# Side-chain changes in a minibinder against acetolactate synthase

A tryptophan on one strand of acetolactate synthase from Rhodobacterales is the most distinctive residue of the site examined here. The site also includes a glutamate and a tyrosine in a helical region, two phenylalanines and a loop with two prolines. The binder is a helical protein of 88 residues. All structures and binding effects described here are predicted, and none has been measured.

Target sequence, possibly one domain of the enzyme: MTIRLSALALLLPGLGVSASAGLSPALAEDLAVPSGQPVRFLERLTDRPATGPTARFRFVAPDLAAMLDRLGYAQVEADLSYLCESYALPRLGEPRPSLVVISLSAEPTEFADPAPEVAQVFEAYRPVETGCEWEAF

Starting binder: MKKIARDFLDYMKKLIEEIDAKGEKKMAKTLMNIYEHNANKINEILSKDELSEKDKKEVKKLMGRIFFSVYMSYGIIPDQDYDDFIKQ

Structure prediction before any mutation:
């Protein structure tokens, strides 16, 4: 038997179905941020690295590359800080995580995918009584 | 503090330039934007004749932001231990 059927298994039906089901407009409301760029929540993750519990809030910002070019990182940084304070903090449970990581990506990406062709920015914050403080590694 | 911070900035800039040279142009452009923003703030602080303890803490935080952006996007750790830059 020399026929290799596994090499011909193309999953064409998955192309439209998975995208439509996962991207319902009812779940993709824009969030207001200081720069005025459109931002949508993508997903929340919690992991427990050896350094302590980390909450990760991932967002999609389709205009991110243009924002960086036009307004510079200062405005994009302000958006990240605002998302930590206004979106992430109210959603943290007890005990609070050691770190909150906020990310923007120009397109939806898989977590931990480098996606070097997609503009992405990340900031780490320590949740404190007064808000989100920038944290160095 | 000033020499350490300047050496760190030179090293991190070279890493971003290596990312660009490897063909990852969009990533390198984004990282350079973040680098320049934070490096400009660092250099502004370093232009003072003397640095307060608050100034030194701010420089270390800004260095950490540059490091974090490169680490999260590219995953390469600088040849020098990041802690060696920060512990000074």
């Amino acid at each position: 038997m020399t026929i290799r059927l596994s090499a011909l298994a193309l999953l064409l039906p998955g192309l439209g179905v998975s995208a439509s089901a996962g991207l319902s407009p009812a779940l993709a409301e824009d969030l207001a941020v200081p720069s005025g760029q459109p931002v949508r929540f993508l997903e929340r993750l919690t992991d427990r690295p050896a350094t302590g519990p980390t909450a990760r809030f991932r967002f999609v910002a389709p205009d991110l590359a243009a924002m960086l070019d036009r307004l510079g990182y200062a405005q994009v940084e302000a958006d990240l800080s605002y998302l930590c304070e206004s979106y992430a903090l109210p959603r943290l449970g007890e005990p609070r995580p050691s770190l909150v990581v906020i990310s923007l990506s120009a397109e939806p990406t898989e977590f931990a995918d480098p996606a070097p062709e997609v503009a992405q920015v990340f900031e780490a914050y320590r949740p404190v009584e007064t808000g989100c403080e920038w944290e160095a590694f | 503090m000033k020499k350490i911070a300047r050496d760190f900035l030179d090293y991190m800039k070279k890493l971003i330039e290596e990312i660009d040279a490897k063909g990852e142009k969009k990533m390198a452009k984004t990282l350079m934007n973040i680098y320049e923003h934070n490096a400009n703030k660092i250099n502004e602080i370093l232009s003072k004749d003397e640095l307060s303890e608050k100034d030194k803490k701010e420089v270390k935080k800004l260095m950490g932001r540059i490091f974090f952006s490169v680490y999260m996007s590219y995953g390469i750790i600088p040849d020098q231990d990041y802690d060696d830059f920060i512990k000074q």

In the starting model, binder helix 2 meets the target's helical region around Y73 and its loop around P116. Helix 3 reaches target E77, F122, W134 and F137, and helix 4 also touches F137. Each trial is built on and compared with the best design so far.

Trial 1. F68K has a strongly negative predicted effect. Binder F68, on helix 3, lies against target F122, E123, A124 and F137, and with lysine there the binder cannot be placed reliably. A charged, flexible chain is probably a poor substitute for a ring in this largely nonpolar patch.

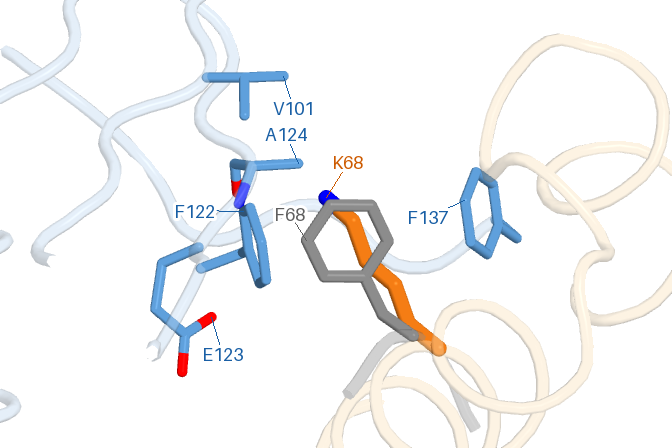
F68K overlaid on the earlier pose, with the old side chain gray, the new one orange and target residues, including F122 and F137, blue. Each close-up shows one of several predicted models, with close polar atoms joined by dashes; only those that persist from model to model count as bonds in the text.

Trial 2. For R65I, the predicted effect is strongly negative. Binder R65, on helix 3, forms a salt bridge with target E77 and rests against W134. The variant has no dependable binding position, plausibly because the short, uncharged isoleucine cannot pair with the glutamate.

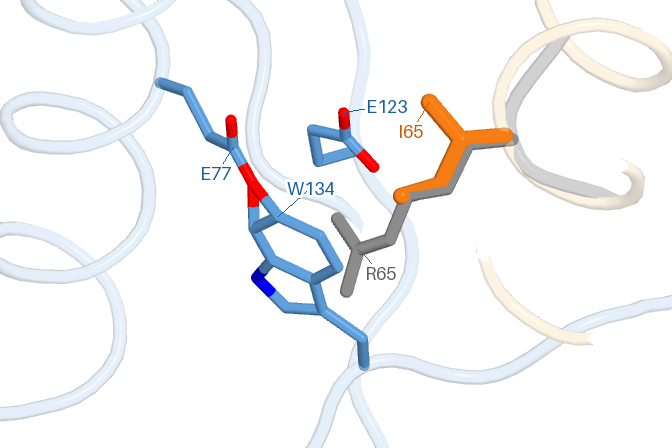
R65I overlaid on the earlier pose, with target E77, E123 and W134.

Trial 3. H37W/R65N gives a large negative predicted effect. Binder H37, on helix 2, touches target Y73 and A74 and hydrogen-bonds to E77, so both partners of that glutamate are replaced at once. The resulting complex is uncertain, and the added bulk at 37 cannot be separated from the lost charge at 65.

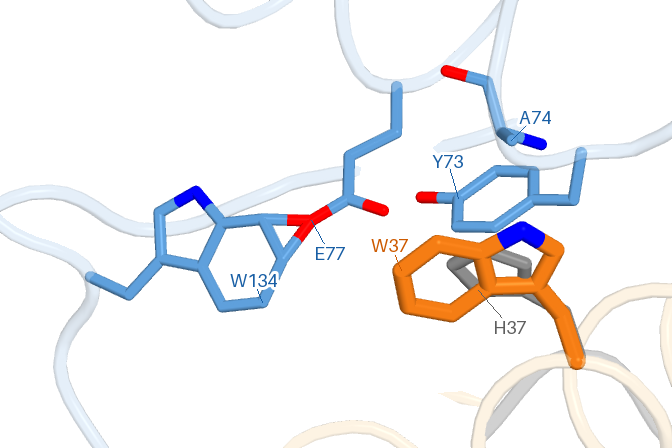
H37W overlaid on the earlier pose, with target Y73, A74 and E77.

Trial 4. The predicted effect of R65L/F67Y is strongly negative. Binder F67, on helix 3, only grazes target F137, whereas R65 supplies a salt bridge that leucine cannot make. No reliable arrangement emerges. The lost charge is a likely cause, although the tyrosine may contribute.

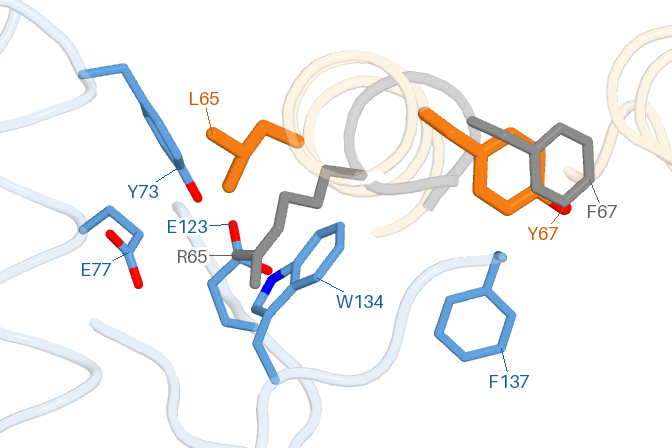
R65L/F67Y with target E77, W134 and F137.

Trial 5. T30H is strongly negative in its predicted effect. The small binder T30, on helix 2, sits against target L68. A histidine ring may be too large for that space, but the variant's placement is too uncertain to show this.

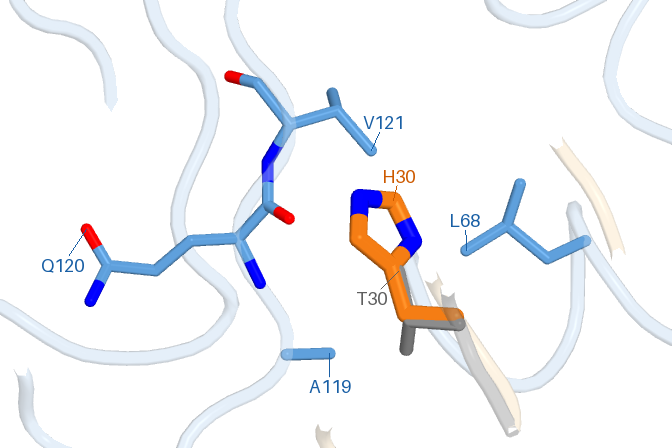
T30H overlaid on the earlier pose, with target L68, A119 and V121.

Trial 6. With F68L, the predicted effect is large and negative. Leucine keeps the position hydrophobic, yet the binder no longer docks convincingly. Taken with F68K, this suggests that the patch around target F122 and F137 needs the size or flat face of an aromatic ring.

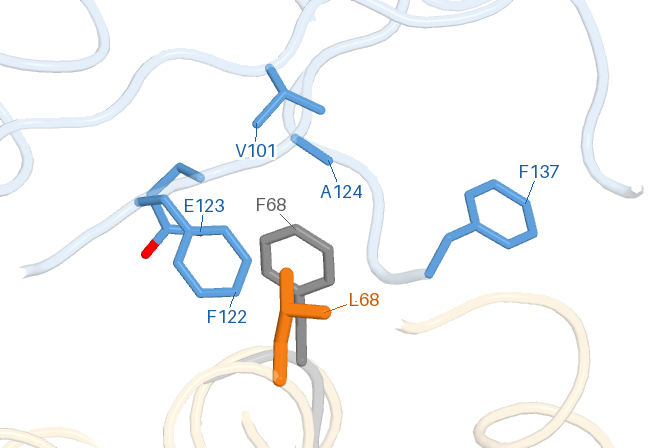
F68L with target V101, F122 and F137.

Trial 7. N33S/M72N has a negative predicted effect. Binder N33, on helix 2, hydrogen-bonds to the backbone of target L68, and M72, on helix 3, contacts target F122. Serine shortens the first side chain and asparagine makes the second polar. Either could matter, and the variant's contacts remain unresolved.

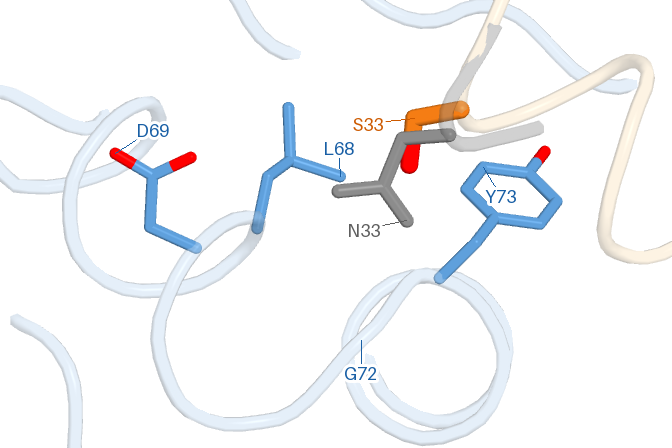
N33S with target L68, D69, G72 and Y73.

Trial 8. For R65F/F67T, the predicted effect is strongly negative. Phenylalanine could in principle stack on target W134 but offers E77 no charge, while threonine removes a ring near target F137. The binder's position becomes uncertain, and neither change can be blamed alone.

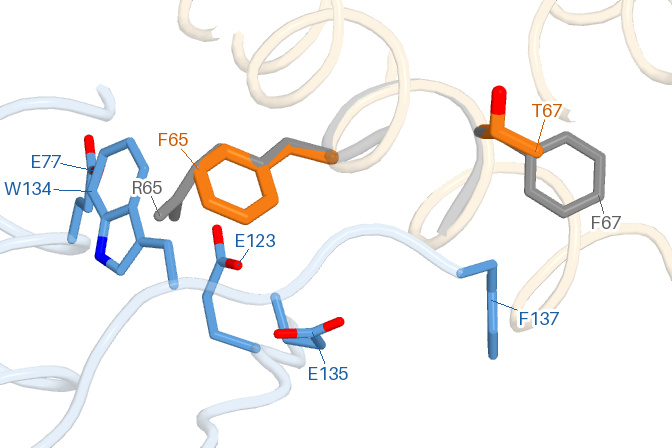
R65F/F67T overlaid on the earlier pose, with target E77, W134 and F137.

Trial 9. R65K has a strongly positive predicted effect. Lysine retains both the salt bridge to target E77 and the contact with W134, and binder F68 now reaches W134 too. The slimmer cation may let the two rings settle together while still pairing with the glutamate. K65 is carried forward.

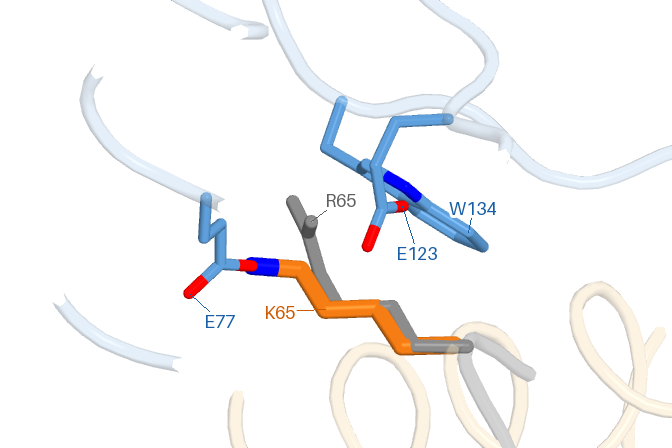
R65K with target E77, E123 and W134.

Trial 10. The predicted effect of H37R is strongly negative. Although arginine could in principle pair with target E77, the variant yields no trustworthy complex. The compact histidine ring probably fits against target Y73 and A74 while bonding to E77 in a way that a long chain cannot.

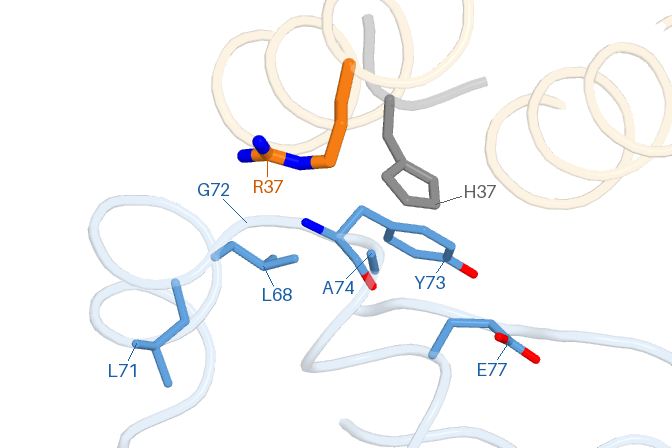
H37R with target Y73, A74 and E77.

Trial 11. E24D/K65E gives a large negative predicted effect. Binder E24, in a loop, touches target P116 near the similarly charged E117, and aspartate keeps that charge. Glutamate at 65 replaces the partner of target E77 with another acid. Repulsion there is a plausible cause, though the change is not isolated and the docking is uncertain.

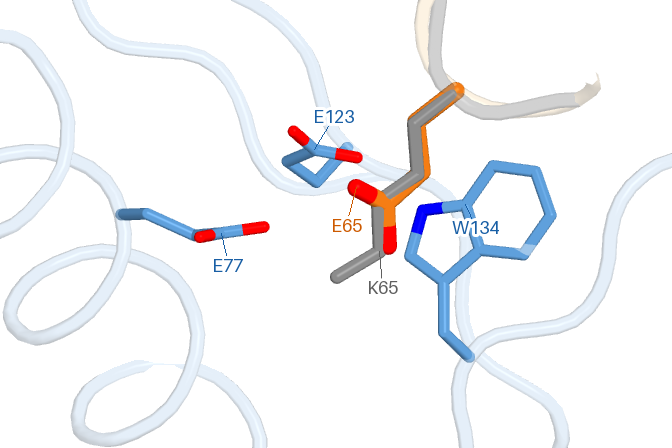
K65E overlaid on the earlier pose, with target E77, E123 and W134.

Trial 12. With S73K, the predicted effect is strongly negative. Binder S73, on helix 3, lightly brushes target P114, Q120 and F122. Lysine finds no lasting partner, and binder K26 loses its contact with target E117. The long, charged chain may shift how the binder sits beside this loop.

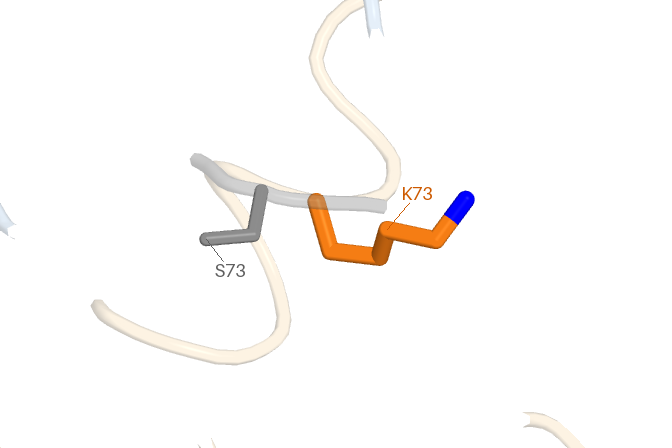
S73K with the old binder overlaid on the new pose and no target residue near enough to draw.

Trial 13. M72L has a large negative predicted effect. Leucine touches target F122 as methionine does, but binder F68 loses a contact with target V101. Branching may disturb the neighboring packing, although so small a difference does not fully explain the size of the effect.

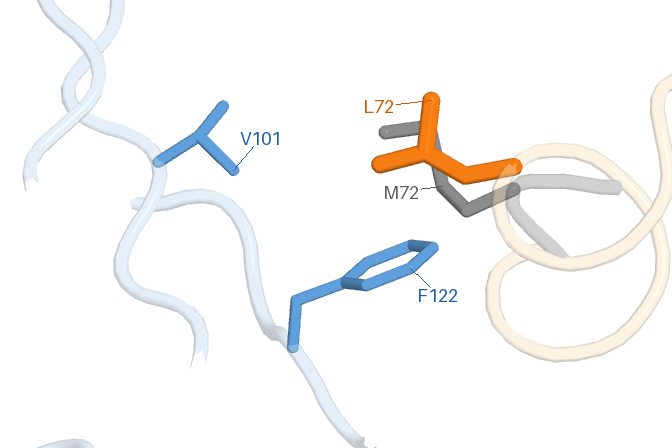
M72L with target V101 and F122, the old binder overlaid on the new pose.

Trial 14. For K26I, the predicted effect is positive. In the best design so far, K26 on helix 2 lies against target E117 without forming a salt bridge. Isoleucine keeps that contact and adds target A119, suggesting that nonpolar packing serves this loop better than charge. I26 is carried forward.

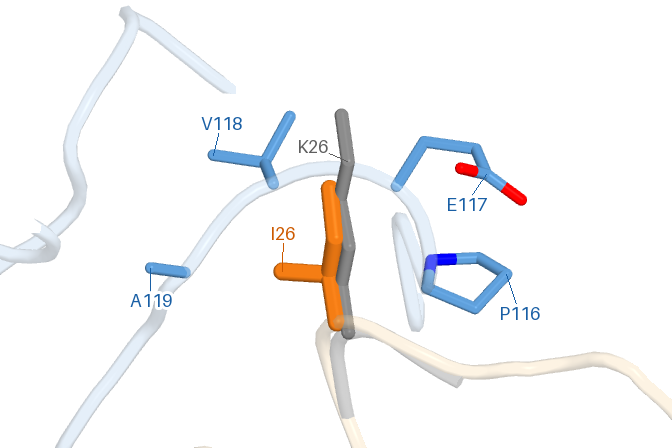
K26I with target E117, V118 and A119.

Trial 15. N33I/D83L gives a large positive predicted effect. Binder N33 touches only target L68, whereas isoleucine also covers G72 and Y73. On helix 4, D83 has no consistent partner, whereas leucine reaches target F137. Binder M27 also gains a contact with target P114, as does binder K87 with F137. Broader hydrophobic coverage probably explains the gain, but each change's share is unknown. Both are carried forward.

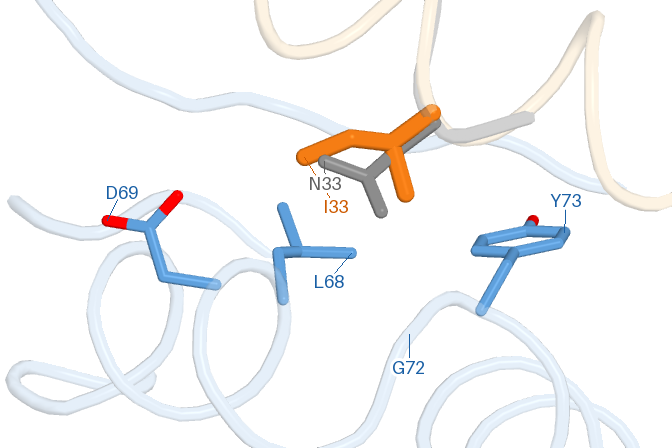
N33I with target L68, G72 and Y73.

Trial 16. The predicted effect of K87Y is negative. Tyrosine on helix 4 meets target F137 as lysine does, but binder L83 loses its contact with that ring. The bulkier residue may compete with the leucine for the same surface.

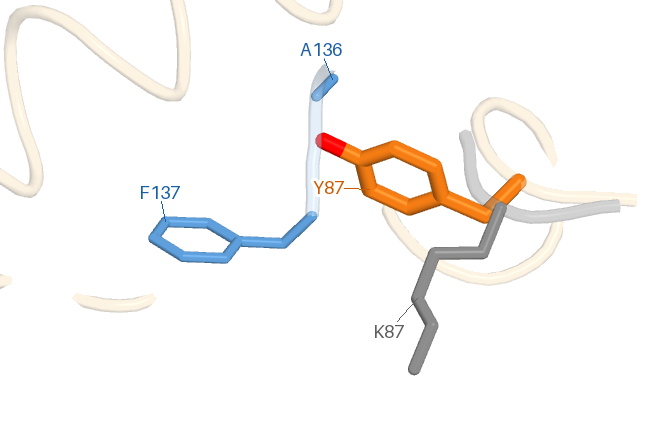
K87Y with target A136 and F137.

Trial 17. I26V/S73W has a negative predicted effect. Valine preserves the contacts with target E117, V118 and A119, and tryptophan rests against Q120 and F122, which serine only skims. However, binder M27 loses target P114, and binder E24 comes close to the like charge of E117. The loop contacts appear to shift, through either change or both.

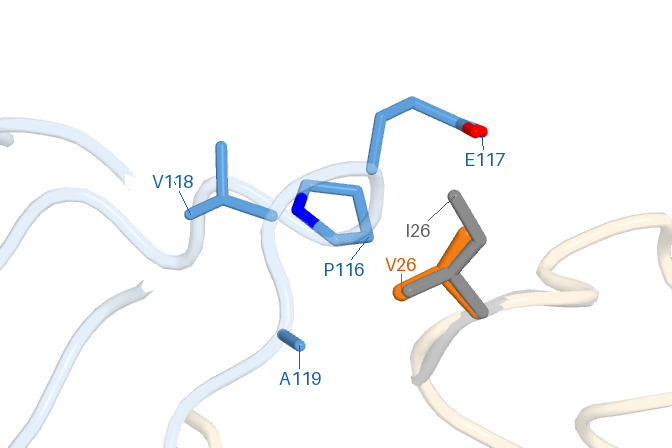
I26V with target E117, V118 and A119.

Trial 18. With I26S/K61Y, the predicted effect is strongly negative. Serine hydrogen-bonds to the backbone of target E117 and A119 but gives up packing against V118 and A119. Tyrosine at 61, on helix 3, touches target W134 as lysine does. Binder T30 gains target L68, while M27 loses P114 and I33 loses G72. The new bonds apparently do not repay the lost packing, though neither change is tested alone.

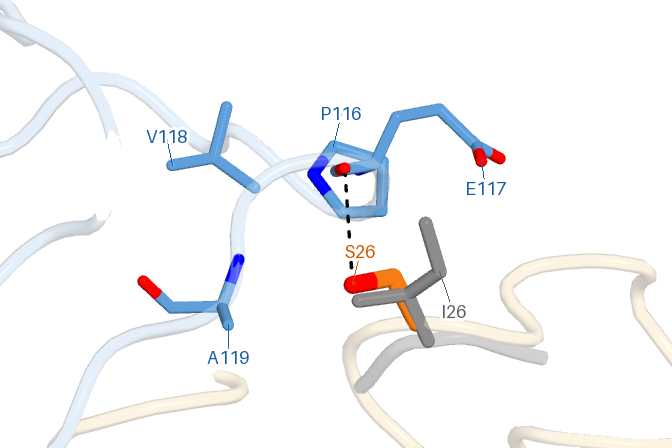
I26S with target E117, V118 and A119.

The best design overall comes from trial 15 and carries K26I/N33I/R65K/D83L. Its predicted effect relative to the start is strongly positive, and its interface is modelled with confidence.

Final binder: MKKIARDFLDYMKKLIEEIDAKGEKIMAKTLMIIYEHNANKINEILSKDELSEKDKKEVKKLMGKIFFSVYMSYGIIPDQDYLDFIKQ

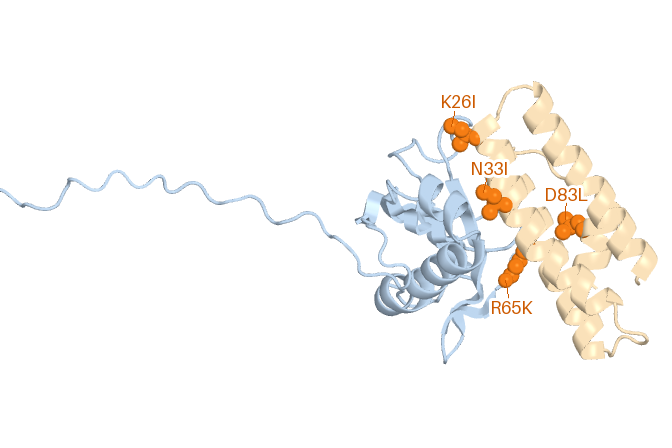
The final complex, with the target pale blue, the binder pale orange and side chains that differ from the start as orange spheres.

The predictions favor an interface centered on binder helix 3. Position 65 does best with lysine, which pairs with target E77 while lying against W134. Position 68 prefers phenylalanine among target F122, W134 and F137, and position 72 prefers methionine to leucine. On helix 2, histidine at 37 gives E77 a second partner. Around this core, the predictions favor aliphatic side chains: isoleucine at 26 against the target loop and, tested only together, isoleucine at 33 against target L68 and Y73 with leucine at 83 against F137.

The predictions disfavor every variant lacking a positive charge at binder position 65 or the ring at 68, as well as histidine at 30, arginine at 37 and tyrosine at 87. Both variants with a large residue at 73 also fare worse, so serine remains the favored choice there.